# Engineering an antibody Fv against 5-hydroxyisourate hydrolase

The target, 5-hydroxyisourate hydrolase: MKSISTHILDVSRGRPAAGVHVKLDHLSQGDFKRAAVGVTDADGRIRDWQFTLVAGTWRIRFETAAYFENLKEPYFYPYVEIVFDVHDASQHYHVPLLLSAYGFSTYRGS

The starting Fv: VH: EVQLVQSGAEVKKPGSSVKVSCKASGGNFRSYYLSWVRQAPGQGLEWMGGIDLRDGIANYAQKFQGRVTITADESTSTAYMELSSLRSEDTAVYYCARSSLADFLLLGSWGQGTLVTVSS VL: NFMLTQPHSVSESPGKTVTISCTRSSGSITSTLVYWYQQRPGSAPTTVIYRNDQRPSGVPDRFSGSIDSSSNSASLTISGLKTEDEADYYCQSYSTSGAYLVFGGGTKLTVL

Co-folded model of the target and the binder:
């Protein structure tokens, strides 16, 4: 059972961003602790990462530079981090990344 | 191209501590993970722990939790592994290994190894 | 949390094909990635396969990697075996919780 999920879409190409390394951290007693890691699959998703969801501040980091380097494209961001609050640990939090070389968007999905 | 140069061999007594250094040259120090892997004589590779050099988050194998501390000093481009309460079974070659941002789970560059001998 | 089990040793004649298995004890091998390292005596390991089936520059194409989801295992296959391939081979994967790396126990390849 996953309580935080993500999906990376390469919006300039209209397809999922596969092979992106992702780290998930939780802020505990003033320090981020590594809760999970993963690599996006062919659908741009991480399957089977497991962790205990608790209320508080979470951080997801996408290692996006290597993705663009493999495509031989210039890019602006060395990586992308999204920091968000979990107020209700019984819910599912979908945190997708809409990615291009010089911009990105995120939102809380469903 | 990146080189990892480790400190020299050490002989230690049981109960003491050892601190091995790993100096990285080439590349941006903060853009990497650095792991410590040991190999006892005639044995396999054993991951001890690692540190994300960008955010300073260290992770340790459960077997070494409480005895190992991994740190880094960006100003000298050097990572350190300290193992305390040494026992004879800690006699091993200790390697540092570095992962690129492209694949932070791949141990792509390795130091030359540091022999630590624990003898009574 | 999991182990990677490799055969302790394998041997085969020059020119033949050998396969070294790496079986994951818990969790799906398909939810992670597998890496393979070669180590010669007195030397640090070097990468021969990364991300299940990719070869670094300089690694001959007779080295290949594969995943078998039904047996929950990875394999390193070396075809056209040469005496210089005699070494220890380690698989490595990771835990998706806590970012822990795990090595297989290693396989000694003898080329006779």
């Amino acid at each position: 059972m996953k309580s935080i999920s993500t999906h990376i879409l390469d919006v300039s190409r209209g397809r999922p961003a596969a092979g992106v390394h992702v780290k998930l951290d939780h802020l505990s007693q003033g320090d981020f602790k590594r809760a999970a890691v993963g690599v996006t699959d062919a659908d741009g998703r991480i399957r089977d990462w497991q962790f205990t969801l608790v209320a508080g501040t979470w951080r997801i980091r996408f290692e996006t530079a290597a993705y663009f380097e493999n495509l031989k494209e210039p890019y602006f961001y060395p990586y992308v981090e999204i920091v968000f609050d979990v107020h209700d640990a019984s819910q599912h939090y979908h945190v997708p990344l809409l990615l291009s070389a010089y911009g990105f968007s995120t939102y809380r999905g469903s | 191209e990146v080189q990892l140069v480790q400190s020299g061999a050490e002989v230690k007594k049981p109960g003491s501590s050892v601190k091995v250094s790993c100096k990285a040259s080439g590349g941006n120090f903060r853009s990497y993970y650095l792991s410590w892997v040991r190999q006892a004589p005639g044995q396999g590779l054993e991951w001890m722990g690692g540190i994300d050099l960008r955010d300073g988050i260290a992770n340790y194998a459960q077997k070494f939790q409480g005895r190992v501390t991994i740190t880094a000093d960006e100003s000298t481009s050097t990572a350190y592994m300290e193992l305390s309460s040494l026992r004879s079974e800690d006699t091993a070659v200790y390697y540092c290994a570095r992962s690129s941002l492209a694949d932070f789970l791949l141990l792509g560059s390795w130091g030359q190894g540091t022999l630590v001998t624990v003898s009574s | 949390n999991f182990m990677l089990t490799q055969p302790h040793s394998v041997s085969e004649s020059p020119g033949k094909t050998v396969t070294i298995s790496c079986t994951r004890s818990s969790g799906s091998i398909t939810s992670t990635l597998v890496y393979w390292y070669q180590q010669r005596p007195g030397s640090a390991p070097t990468t021969v396969i990364y991300r299940n089936d990719q070869r670094p520059s300089g690694v001959p194409d007779r080295f290949s990697g594969s995943i078998d989801s039904s047996s929950n295992s990875a394999s390193l296959t070396i075809s056209g075996l040469k005496t210089e391939d005699e070494a220890d081979y380690y698989c490595q994967s990771y835990s998706t919780s806590g970012a822990y790396l795990v090595f297989g126990g290693g396989t000694k390849l003898t080329v006779l």

The site centers on strands that present a basic patch (target K23, R34, R59 and R61) and a less polar surface around target H21 and V37. Heavy D52 and D55 of CDR-H2 form salt bridges with the patch, heavy F104 of CDR-H3 covers the less polar surface, and CDR-L3 hydrogen-bonds to the target backbone.

All structures here are computed rather than measured, as is every judgment that a change strengthens, weakens or preserves binding. Each step modifies the best design so far, called the reference. Numbering is sequential along each chain, and residues not labeled heavy or light belong to the target.

## Step 1. Heavy Y33F, R54A and L105I

Together, heavy Y33F, R54A and L105I are expected to reduce affinity. Alanine at heavy 54 gives up a salt bridge with target E63 and packing against R61 and Y79. The other substitutions change little locally, so this truncation is the likeliest cause, although contacts elsewhere also disappear, including the bridge from heavy D55 to target R61.

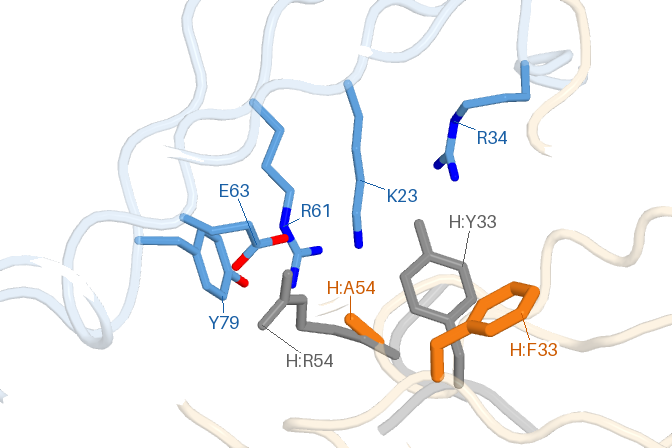
Heavy R54A and Y33F near target K23, R61, E63 and Y79, with old side chains gray, new ones orange and target residues blue. Here and below, any dashes link polar atoms that lie close in one sampled model; only those that persist from model to model count as bonds in the text.

## Step 2. Heavy D55R

Heavy D55R is predicted to destabilize the complex severely. The aspartate pairs with target R34, R59 and R61, whereas the arginine variant cannot be positioned reliably. Repulsion from the basic patch is a reasonable inference, and the starting design remains the reference.

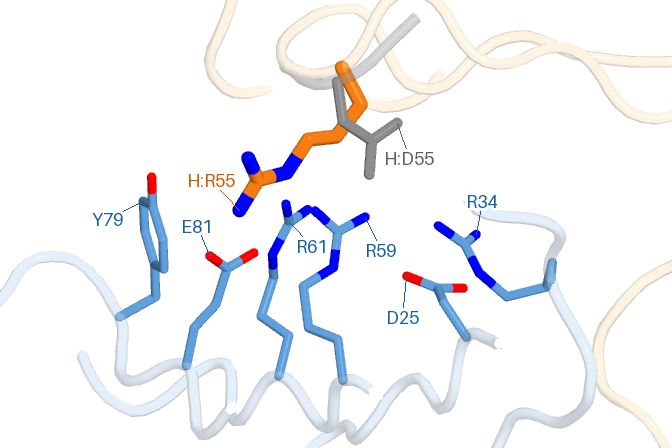
Heavy D55R, overlaid on the reference pose, near target R34, R59 and R61.

## Step 3. Heavy L101F and light S97G

Heavy L101F with light S97G is expected to enhance affinity, and both are carried forward. The leucine only grazes target E63, but phenylalanine reaches the helix and rests against A65 and E69. Light 97 stays marginal, so the ring's new packing probably explains the gain, even though heavy R54 stops packing against target R61.

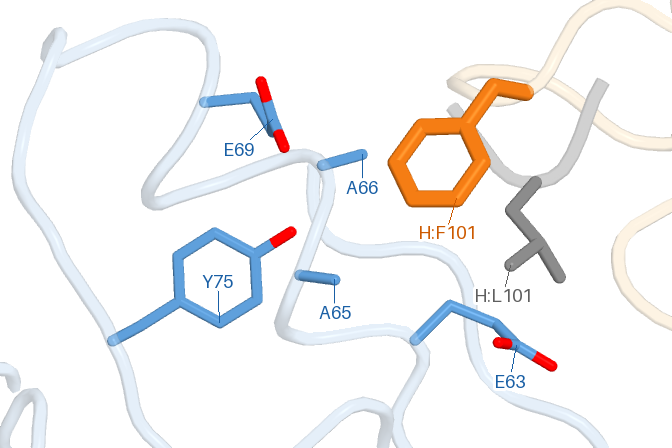
Heavy L101F beside target E63, A65, A66 and E69.

## Step 4. Heavy G108A, light T30G and light A99G

Combining heavy G108A with light T30G and A99G is predicted to stabilize the complex, making this the new reference. Neither heavy 108 nor light 30 engages the target before or after. At light 99, alanine lies against target R34 and V37, while glycine merely brushes V37. These contacts do not explain the improvement.

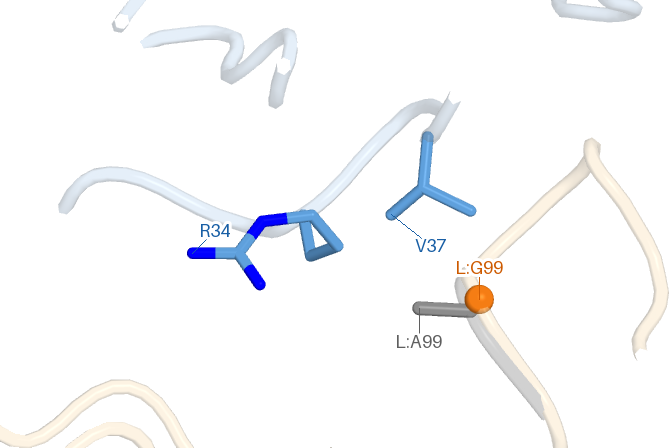
Light A99G near target R34 and V37.

## Step 5. Heavy F101L, heavy L105T and light T96S

Heavy F101L and L105T, joined by light T96S, are expected to reduce affinity sharply. Leucine at heavy 101 loses the ring's hold on target A65, A66 and E69. Heavy 105 is peripheral with either side chain, and light S96 preserves the threonine's contacts. The lost helix packing is thus the leading suspect, though it is not tested alone.

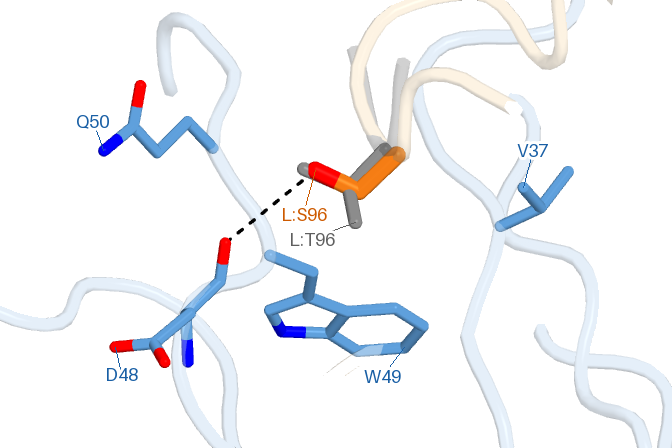
Light T96S among target V37, D48, W49 and Q50.

## Step 6. Heavy R54L, light L33Y and light T96S

With heavy R54L, light L33Y and light T96S, predicted affinity is essentially unchanged, and the reference stands. Heavy L54 still lies against target R61 and Y79, shedding both an attraction to E63 and a repulsion from R61, which may cancel. Light Y33 adds contact with target H21, and light S96 a hydrogen bond to the Q50 backbone, without net benefit.

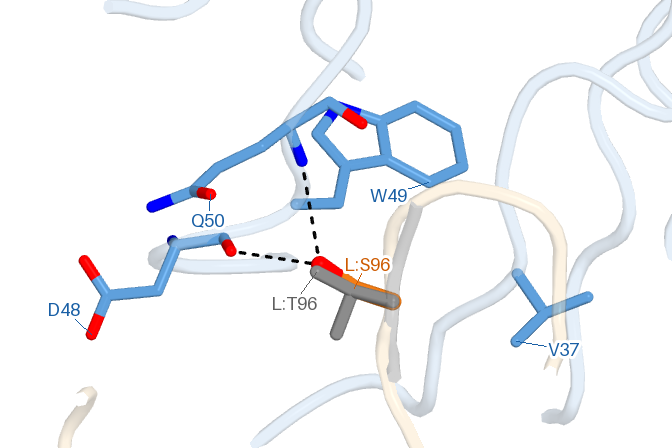
Light T96S beside target V37, D48, W49 and Q50.

## Step 7. Heavy D103Y, heavy F104L and light R51S

The set of heavy D103Y, heavy F104L and light R51S is predicted to destabilize the complex greatly. Hydrogen bonds from heavy D103 and light R51 to target H21 vanish, as does the arginine's bond to the G19 backbone. Heavy L104 keeps target H21 and V37 but no longer reaches K23 or E63. New bonds from the CDR-H3 backbone to H21 apparently cannot offset these combined losses.

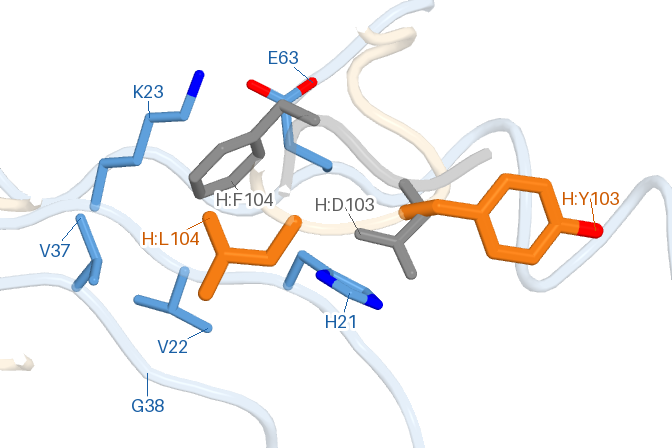
Heavy F104L and D103Y near target H21, K23, V37 and E63.

## Step 8. Heavy F101L and light G99V

Pairing heavy F101L with light G99V is expected to reduce affinity. Valine gains packing against target R34 and V37, but leucine again withdraws from the helix, retaining only a glancing contact with E69. The pattern suggests that heavy 101 needs the reach and broad face of a ring, although the valine may share the blame.

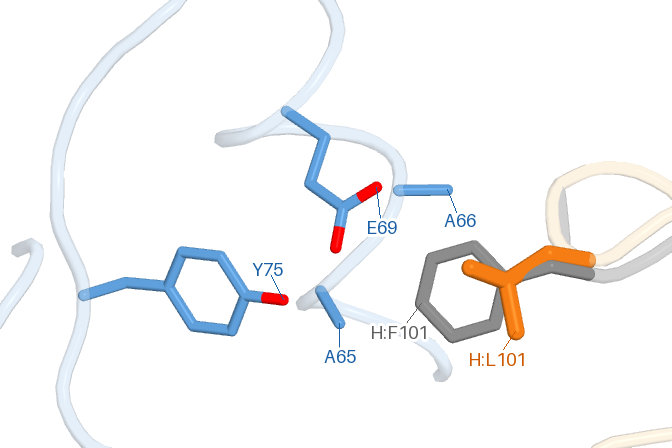
Heavy F101L beside target A65, A66, E69 and Y75.

## Step 9. Heavy Y33D

Heavy Y33D is predicted to stabilize the complex and enters the reference. The tyrosine has no lasting target contact, whereas aspartate forms a salt bridge with K23. Heavy F104 also extends its packing to target V22. Because the substitution comes alone, the gain belongs to it, most plausibly through better charge complementarity with the basic patch.

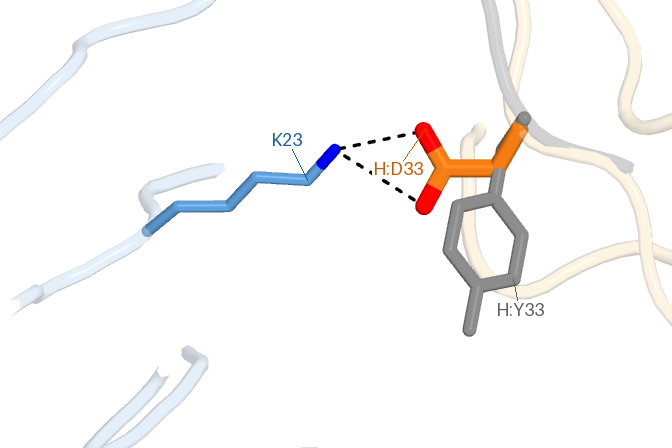
Heavy Y33D near target K23.

## Step 10. Heavy Y32R and light G99V

Heavy Y32R plus light G99V is expected to reduce affinity. Valine presses against target R34, A36 and V37, while light Y94 loses V37 and light T96 loses its bond to the Q50 backbone. The branched side chain may crowd its own loop. Heavy 32 has no persistent partner in either form, though added positive charge could also disfavor this basic site.

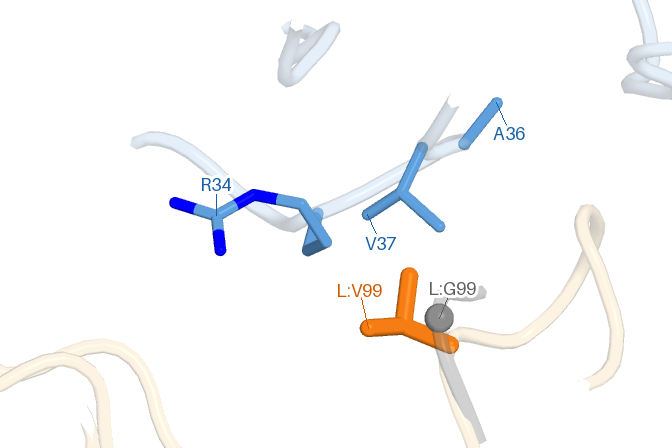
Light G99V beside target R34, A36 and V37.

## Step 11. Heavy A102G, light T96S and light G99V

Heavy A102G with light T96S and G99V leaves the predicted stability of the complex about level, so none is retained. The heavy G102 backbone gains a hydrogen bond to target H21, light S96 lacks the bond to the D48 backbone, and light V99 packs as in step 10. Gains and losses may balance, and valine at light 99 appears tolerable in some settings.

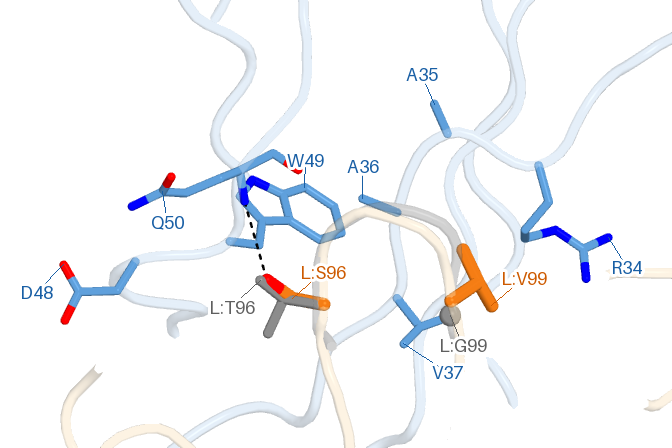
Light T96S and G99V near target R34, V37, D48 and W49.

## Step 12. Heavy D103H

Heavy D103H is expected to preserve affinity, and the reference keeps its aspartate. Both side chains rest against target H21, which suggests that this contact does not require a negative charge.

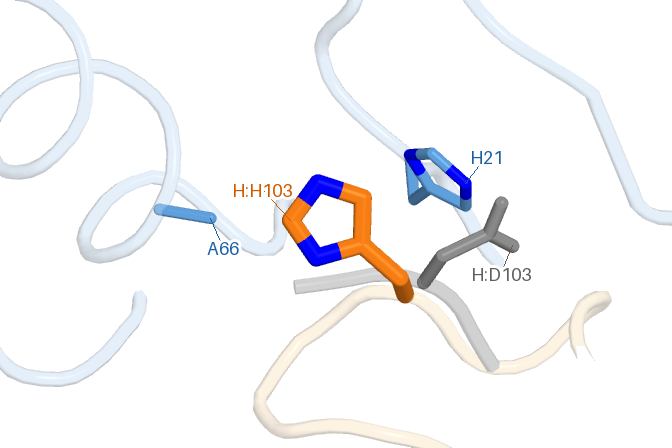
Heavy D103H near target H21 and A66.

## Step 13. Light I29N

After light I29N, the complex is predicted to be about as stable as before. Neither residue maintains contact with the target, consistent with a position that contributes little directly. The substitution is not adopted.

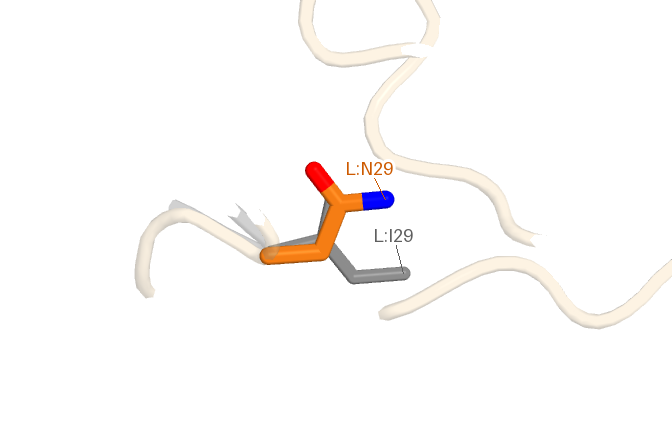
Light I29N, with no target residue close enough to show.

## Step 14. Heavy D55L and light Y35N

Together, heavy D55L and light Y35N are predicted to destabilize the complex. Leucine touches target R59 but cannot replace the salt bridges to R34, R59 and R61, and heavy D52 loses its own bridge to R61. Light 35 forfeits only a faint contact with target H21. Read alongside step 2, this points to a need for negative charge at heavy 55, despite the nearby target acids D25 and E81.

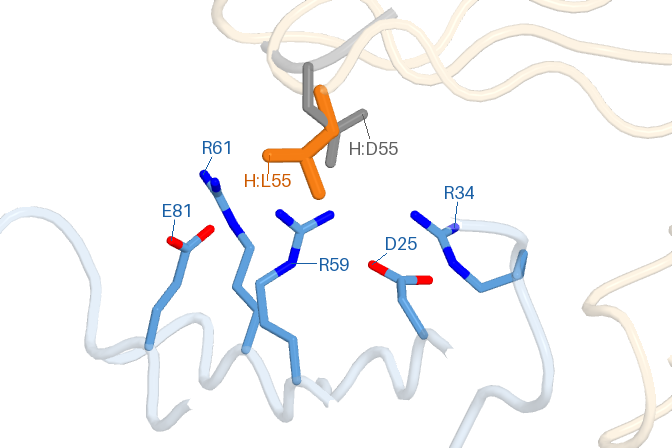
Heavy D55L among target D25, R34, R59, R61 and E81.

## Step 15. Light G97R

Light G97R makes little difference to expected affinity and is set aside. Where glycine only skims the surface, arginine lies along target Q50 and F51 and hydrogen-bonds to T52. The cost of ordering and desolvating a long, charged side chain may consume what these contacts provide.

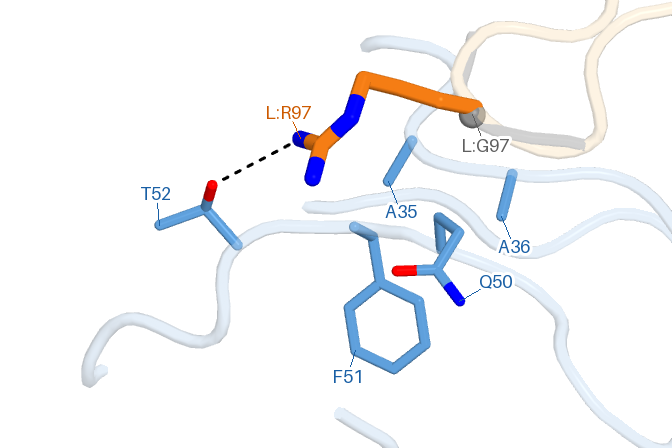
Light G97R near target Q50, F51 and T52.

## Step 16. Heavy R54L, light T96S and light G97S

Heavy R54L, light T96S and light G97S are predicted to leave stability much the same, and the reference is unchanged. Leucine again reproduces the arginine's packing against target R61 and Y79. Light S96 drops the bond to the target D48 backbone but holds V37, W49 and Q50, while light S97 adds a bond to the Q50 backbone. The main contacts survive, which probably accounts for the tolerance.

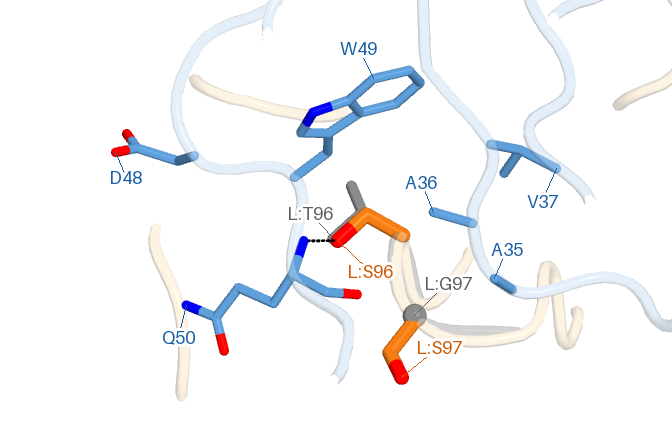
Light T96S and G97S near target V37, D48, W49 and Q50.

## Step 17. Heavy R54Q, heavy F104Q and light G98L

Heavy R54Q and F104Q with light G98L are expected to reduce affinity. Heavy Q54 retains the existing packing. Heavy Q104 hydrogen-bonds to target K23 but abandons H21, V22 and V37, and light L98 exchanges a backbone hydrogen bond with target A35 for simple packing. Light Y94 also loses target V37. The missing ring, a disturbed CDR-L3 or both could be responsible.

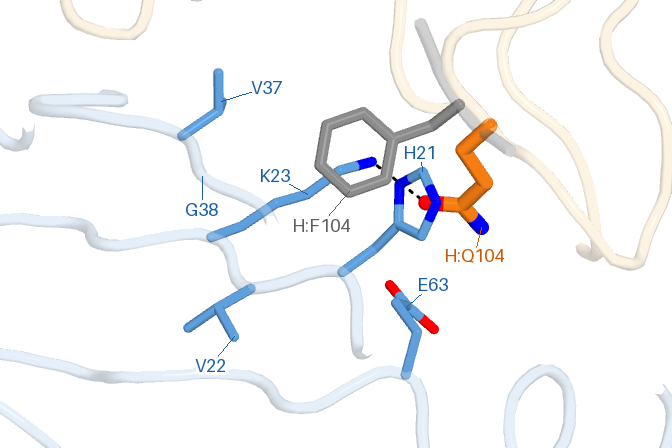
Heavy F104Q among target H21, V22, K23, V37 and E63.

## The resulting design and what the target favors

The best design is the reference established in step 9: VH: EVQLVQSGAEVKKPGSSVKVSCKASGGNFRSYDLSWVRQAPGQGLEWMGGIDLRDGIANYAQKFQGRVTITADESTSTAYMELSSLRSEDTAVYYCARSSFADFLLLASWGQGTLVTVSS VL: NFMLTQPHSVSESPGKTVTISCTRSSGSIGSTLVYWYQQRPGSAPTTVIYRNDQRPSGVPDRFSGSIDSSSNSASLTISGLKTEDEADYYCQSYSTGGGYLVFGGGTKLTVL

It carries heavy Y33D, L101F and G108A and light T30G, S97G and A99G. Its interface is modelled with confidence, and its predicted affinity is far above that of the starting Fv.

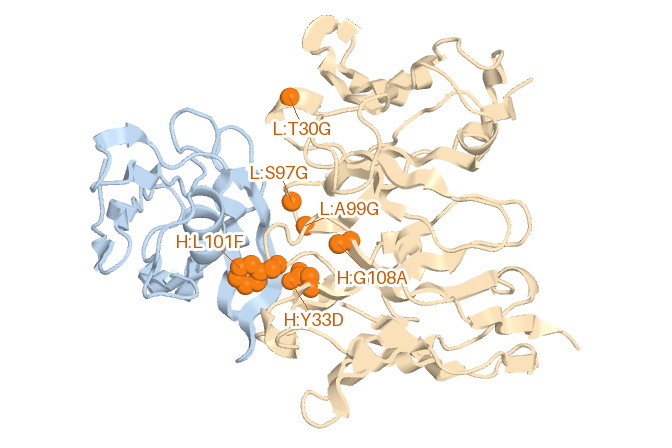
The final complex, with the target pale blue, the Fv pale orange and side chains that differ from the start as orange spheres.

The predictions favor acidic side chains at heavy 33, 52 and 55, facing target K23, R34, R59 and R61. They also favor aromatic rings at heavy 101, against the helix, and heavy 104, across target H21 and V37, although that evidence comes from combined substitutions. In CDR-L3, the preferred arrangement has light Y94 against target V37, with threonine or serine at light 96 and glycine at light 98 pairing backbone to backbone with V37 and A35.

Heavy 54 appears to need enough length to reach target R61 and Y79, but no charge. Heavy 103 accepts histidine, and extra contacts from light 97 or 99 bring no evident gain. The changes to avoid, as modelled, are removing or reversing the charge at heavy 55, replacing either CDR-H3 phenylalanine with a smaller side chain, and stripping several contacts from target H21 at once.